# Minibinder variants against Streptomyces immunity protein 50

A methionine projects from a strand of immunity protein 50, part of a Streptomyces polymorphic toxin system. Around it lies the site for an 89-residue helical minibinder. All structures and binding outcomes here come from computational prediction, and none is measured.

Target sequence: MSVALVEDISDDTYVLDLLTITLTPALPWLGHQVRCEMDGHLKETVDLTLVTCHVIMKFGPVKMLDRWYRLPDLLARMGASMPRDLNPPAGPWKQAWILQLPEAVPVAEHQIRVRARTGDGKNFFALDIPMNFNRRFHPSRANGGGGSRMFQSPRCRVP

Starting binder: NGNKLSKVASELKRYKEFRKDLKEVIDKANNPDYPEKALFDLSIKVLEKYLEDDEVEKLKKMSLEEVVTQIETLYPVSEWFIKEVKKNQ

Backbone model:
Amino acid sequence: MSVALVEDISDDTYVLDLLTITLTPALPWLGHQVRCEMDGHLKETVDLTLVTCHVIMKFGPVKMLDRWYRLPDLLARMGASMPRDLNPPAGPWKQAWILQLPEAVPVAEHQIRVRARTGDGKNFFALDIPMNFNRRFHPSRANGGGGSRMFQSPRCRVP
Amino acid sequence: NGNKLSKVASELKRYKEFRKDLKEVIDKANNPDYPEKALFDLSIKVLEKYLEDDEVEKLKKMSLEEVVTQIETLYPVSEWFIKEVKKNQ
Repeated sequence: MSVALVEDISDDTYVLDLLTITLTPALPWLGHQVRCEMDGHLKETVDLTLVTCHVIMKFGPVKMLDRWYRLPDLLARMGASMPRDLNPPAGPWKQAWILQLPEAVPVAEHQIRVRARTGDGKNFFALDIPMNFNRRFHPSRANGGGGSRMFQSPRCRVP
Repeated sequence: NGNKLSKVASELKRYKEFRKDLKEVIDKANNPDYPEKALFDLSIKVLEKYLEDDEVEKLKKMSLEEVVTQIETLYPVSEWFIKEVKKNQ
């Protein structure tokens, strides 16, 4: 069962046959942690220390990020650590991370795509996150319209 | 090493140029004496530097209000990326 904010875009050739990806809370808030659990089946043993991730971030029509990260570096950027089992064997695989979301991002539609590859260049998994997190306010921060400011043009302000 | 540092410096320069270009449009949009046709043309000229041709064609079909709103939305995005690149120097 997938959450609306994360979509598995892997195909049958990918090393991880992902059964579920679960976010807790299901609709995460900026500045807070989210628990991400992947539950699936590995077709072969994977050395996680050699996994690389291609991350693309788009804001509106503009690709703002198009970069490769080693998995440990990407996890560290998200406030997480590598799993204890660095060489999971073929078979069932369940892994959870506690990820720290940034405190603030601009109010904009965004799309994030992550494609992971094994050390020998095989596709590991791929995820698409087409949701705009800015549509939701965390209850502790919802104080009656005192939201963020943006540049405003008198010519283009919608009443 | 030098390749990593050169790549980071290039990304920072790209984001700073993007921010500067967006700021020019925003400043003109906030000037009521600047002609609307000129503002639209400037907005398209700025954004086409950073977009694929099909995205530019979509923008040309938009209203001035929609194009300027796109730019106003992208400005804080550019600032966010500048901040993030600096954190990783």

Each step mutates the best design so far and is compared with it. Mutated positions always belong to the binder.

## Step 1: position 15

The mutation is Y to I at position 15 in helix 1, where tyrosine rests against target M64 and hydrogen-bonds to its backbone. Applied to the starting design, it is predicted to disfavor binding and is dropped. No reliable complex emerges, plausibly because isoleucine lacks both the reach and the hydroxyl.

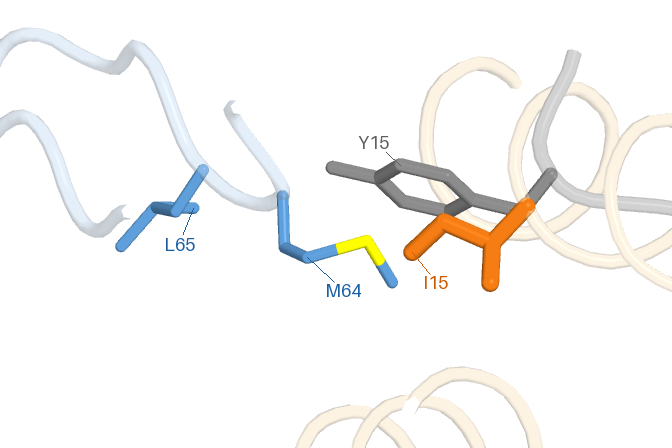
Y to I at position 15, with the old side chain gray, the new one orange, and target M64 and L65 blue. Throughout, dashed lines are the polar contacts of just the one model drawn; only those that persist from model to model count as bonds in the text.

## Step 2: positions 36 and 55

E to Q at position 36 (helix 2) accompanies E to A at position 55 (helix 3). E36 grazes target R155, and E55 lies against target P61. The variant shows poorer predicted binding and is set aside. Its placement is uncertain, and either lost carboxylate could be responsible.

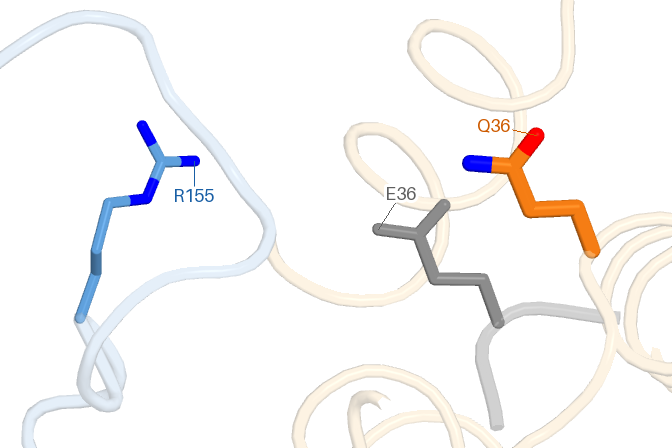
E to Q at position 36, beside target R155.

## Step 3: position 88

N to E at position 88 replaces a helix 4 asparagine that hydrogen-bonds to target R77. Predicted binding goes up, and the mutation is kept. E88 forms salt bridges with target R67 and R77, so a negative charge appears to suit these arginines better than a neutral amide.

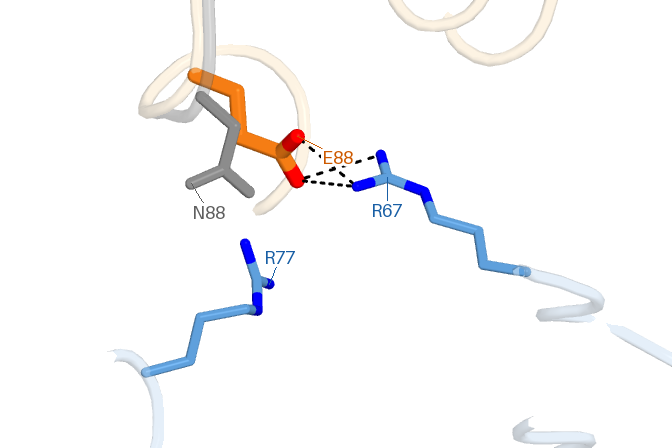
N to E at position 88, with target R67 and R77.

## Step 4: positions 18 and 51

F to Y at position 18 (helix 1) comes with L to E at position 51 (a loop). F18 contacts target V62 and M64, while L51 contacts target P61 and V62. Together they strongly disfavor modelled binding and are dropped. No dependable placement results. Both bring polar groups to a nonpolar surface, a likely cost that cannot be apportioned between them.

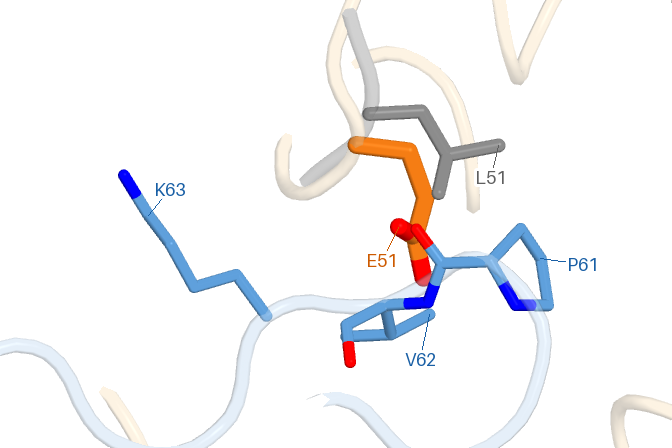
L to E at position 51, overlaid on the earlier pose near target P61, V62 and K63.

## Step 5: position 72

E to Q at position 72 neutralizes a helix 4 residue that currently leans on target F151. The variant shows essentially unchanged predicted binding and is not adopted. Q72 only brushes target F151, S153 and C156, and binder I26 loses contact with F151. Neither the charge nor these contacts seem to contribute much.

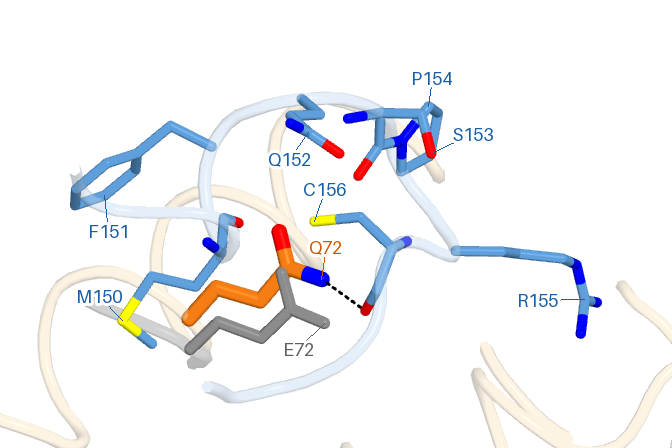
E to Q at position 72, with target F151, S153 and C156.

## Step 6: position 81

F to A at position 81 removes a helix 4 ring seated against target M57, F59 and M64. Predicted binding goes down sharply, so F81 stays. The variant cannot be placed with confidence. Alanine probably leaves this hydrophobic cluster uncovered.

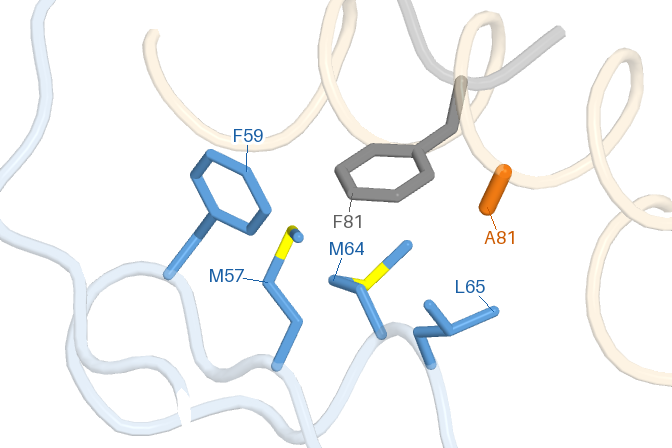
F to A at position 81, facing target M57, F59 and M64.

## Step 7: positions 11 and 28

Helix 1 takes E to Y at position 11 and K to D at position 28. E11 makes a salt bridge with target R67, and K28 just reaches target R155. The pair is predicted to disfavor binding heavily and is discarded. The complex is unreliable. Losing the salt bridge is a plausible cause, though D28 may contribute.

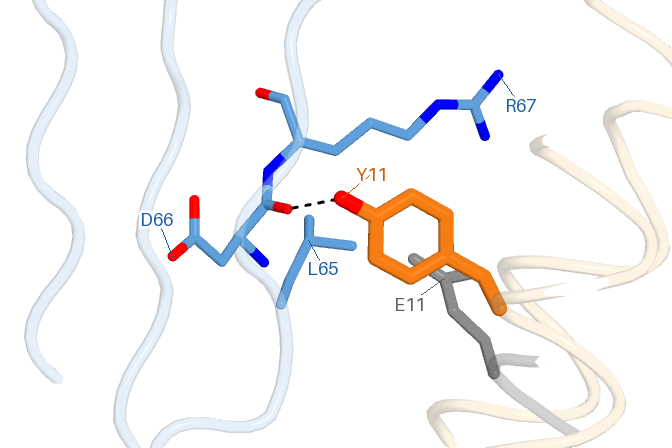
E to Y at position 11, near target L65, D66 and R67.

## Step 8: positions 11 and 88

E to Q at position 11 joins E to Y at position 88. Both glutamates pair with target R67, and E88 also with target R77. The variant shows much poorer computed binding and is not kept. It has no trustworthy placement, perhaps because the arginines lose both acidic partners at once.

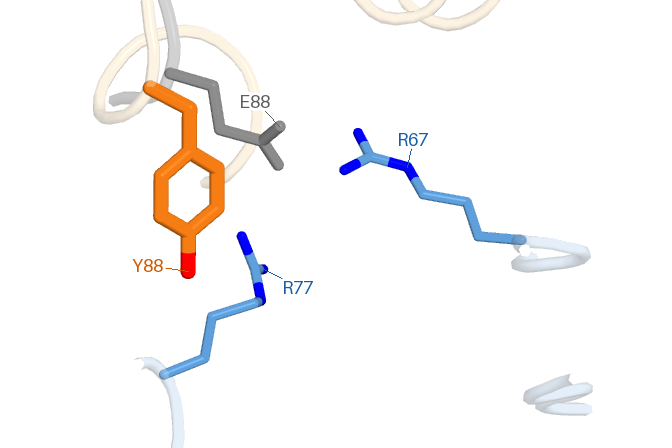
E to Y at position 88, overlaid on the earlier pose with target R67 and R77.

## Step 9: positions 36 and 78

E to D at position 36 comes with S to A at position 78 (helix 4). E36 now has no consistent target contact, and S78 skims target M64. Predicted binding goes up, and both mutations carry forward.

D36 only grazes target R155 and A78 only grazes target M64, while binder I26 and F81 lose contact with target F151 and M57, respectively. These contacts do not explain the gain. Alanine may stabilize the helix, or aspartate may sit better near the arginine, but neither is tested alone.

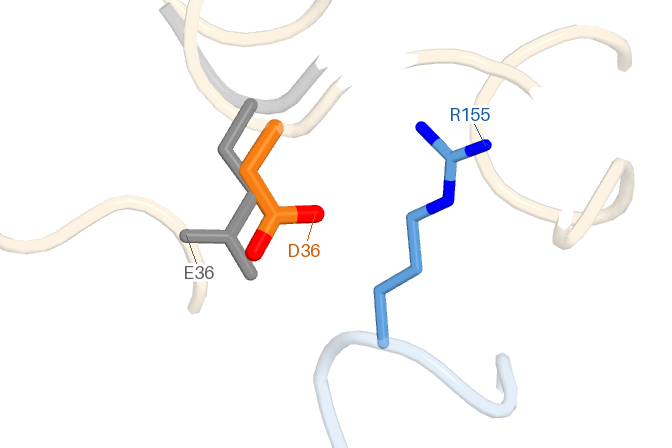
E to D at position 36, beside target R155.

## Step 10: position 77

V to L at position 77 enlarges a helix 4 side chain nestled among target F59, M64 and P106. Applied to the best design so far, it strongly disfavors predicted binding, and valine stays. No reliable complex is obtained. Since both residues are hydrophobic, size or shape is the likely problem.

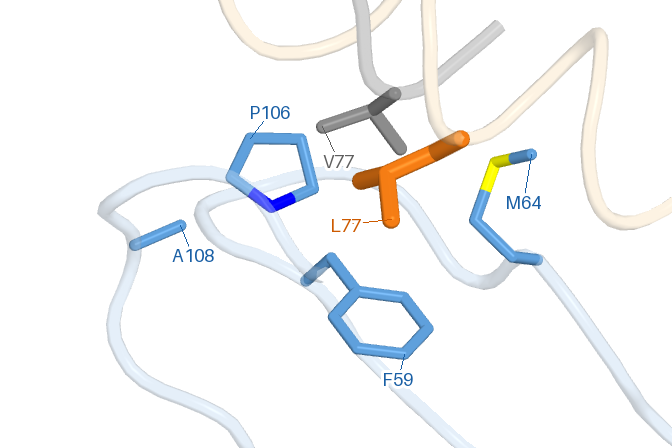
V to L at position 77, among target F59, M64, P106 and A108.

## Step 11: position 55

E to D at position 55 shortens a side chain that now forms a salt bridge with target K58 and touches target P61. The variant shows poorer predicted binding and is dropped. D55 keeps both interactions, and binder I26 and F81 regain target F151 and M57, so the contacts leave the decline unexplained.

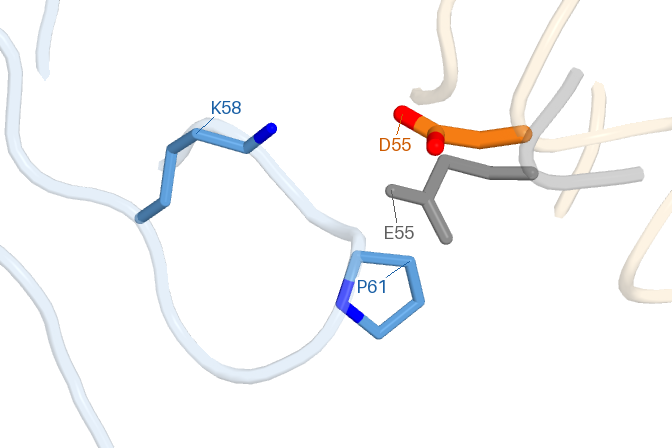
E to D at position 55, with target K58 and P61.

## Step 12: positions 36 and 77

D to T at position 36 is combined with V to L at position 77. D36 lightly touches target R155, and V77 meets target F59, M64 and P106. Modelled binding falls steeply, and neither is kept. The placement is uncertain. Leucine alone causes a large loss in step 10, so threonine's effect cannot be read.

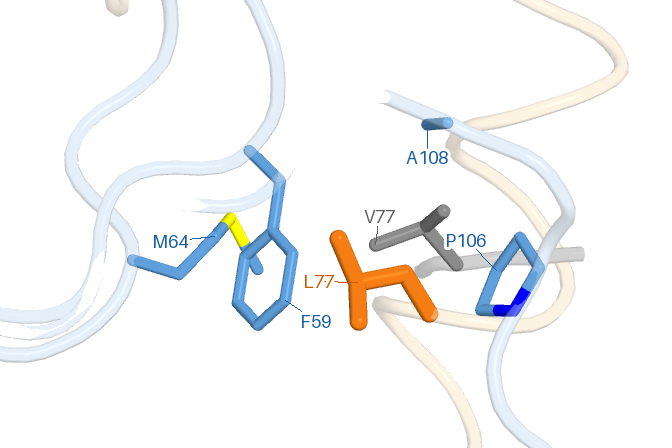
V to L at position 77, facing target F59, M64, P106 and A108.

## Step 13: positions 76 and 81

Helix 4 takes P to E at position 76 and F to A at position 81. P76 skims target P106, while F81 covers target F59 and M64. The combination is predicted to disfavor binding greatly and is discarded. No dependable complex appears. As step 6 suggests, losing the ring could account for this without any effect of E76.

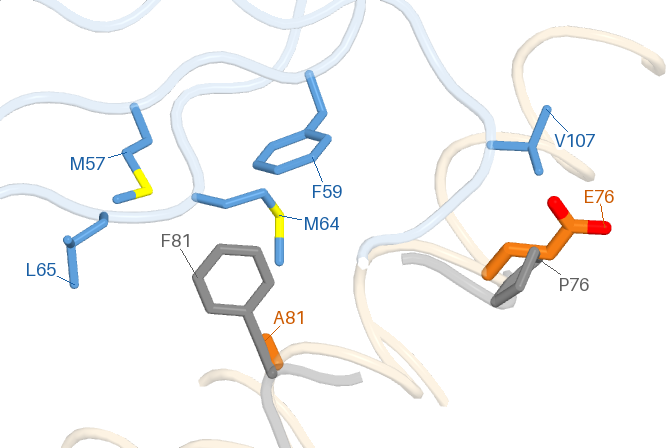
P to E at position 76 and F to A at position 81, overlaid on the earlier pose near target M57, F59, M64 and V107.

## Step 14: position 11

E to M at position 11 swaps a salt-bridge partner of target R67 for an uncharged chain of similar length. The variant shows far poorer predicted binding, so E11 stays. M11 still lies against R67, and binder W80 and F81 gain contacts with target P102 and M57. The extra packing apparently cannot replace the charge.

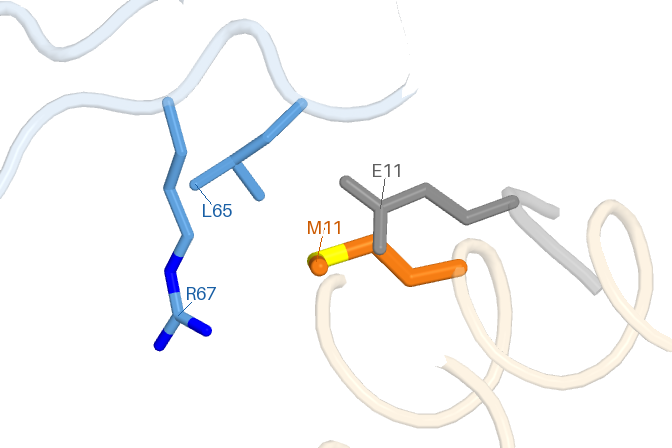
E to M at position 11, with target L65 and R67.

## Step 15: position 51

L to A at position 51 trims the loop residue resting on target P61 and V62. Predicted binding goes up, and the mutation is kept. A51 still touches P61, while binder Y50, L59 and F81 pick up target V62, P61 and M57, respectively. A small nonpolar residue may let its neighbors settle closer, which the larger, charged glutamate of step 4 would be unlikely to allow.

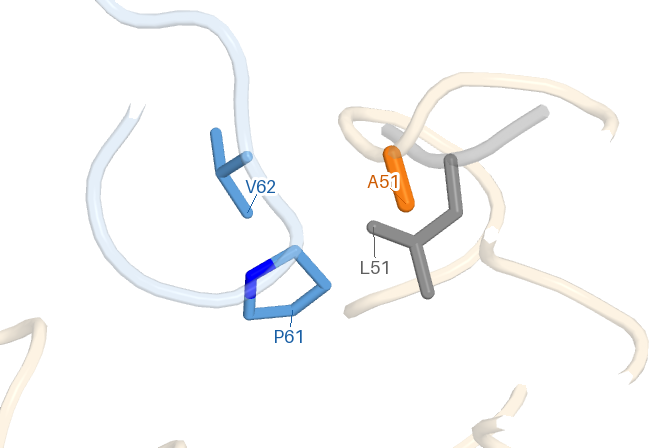
L to A at position 51, beside target P61 and V62.

## Step 16: positions 55 and 77

E to K at position 55 accompanies V to L at position 77. E55 pairs with target K58 and touches target P61, while V77 contacts target F59, M64 and P106. Together the mutations strongly disfavor computed binding and are dropped.

K55 keeps P61 but loses the salt bridge, and L77 loses M64. Binder E52 gains contact with target K58, and binder K7 loses its hydrogen bond to the backbone of target D66. Leucine could explain the decline alone, though repulsion between the lysines may add to it.

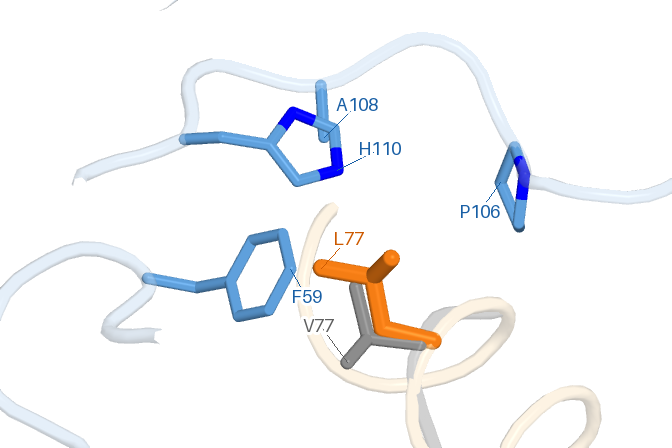
V to L at position 77, with the old binder overlaid on the new pose near target F59, P106, A108 and H110.

## The best design and what the target favors

The best design comes from step 15 and is predicted to bind far better than the start. It carries E to D at position 36, L to A at position 51, S to A at position 78 and N to E at position 88.

Final binder: NGNKLSKVASELKRYKEFRKDLKEVIDKANNPDYPDKALFDLSIKVLEKYAEDDEVEKLKKMSLEEVVTQIETLYPVAEWFIKEVKKEQ

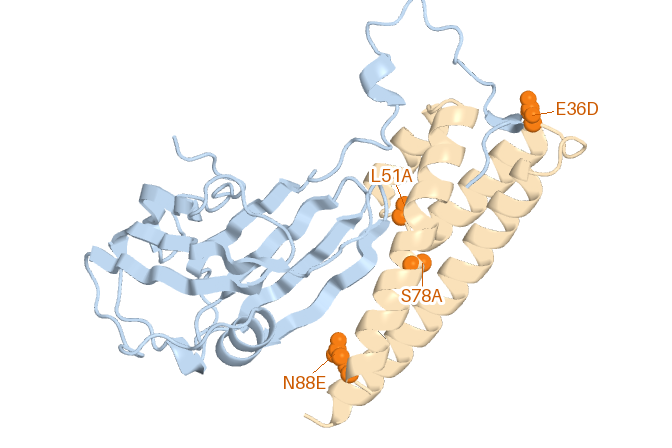
The final complex, with the target pale blue, the binder pale orange and side chains that differ from the start as orange spheres.

The predictions favor a closely fitted hydrophobic core over target M57, F59, V62 and M64. That means a large ring at binder position 81, valine at 77, and tyrosine at 15 to reach the target backbone. Binder F18, L74 and W80 extend this surface, although none is varied alone. Beside target P61, alanine at 51 is preferred to leucine.

Around the core, the predictions favor acids facing the target's basic residues: glutamate at 11 for R67, at 88 for R67 and R77, and at 55 for K58. Binder D36 pairs with target R155 in the final model, but its benefit cannot be separated from that of A78. Position 72 tolerates glutamine.

The changes to avoid, on these predictions, are removing the ring at 81 or 15, enlarging 77 to leucine, neutralizing 11, shortening 55, and adding polar groups at 18 and 51 together.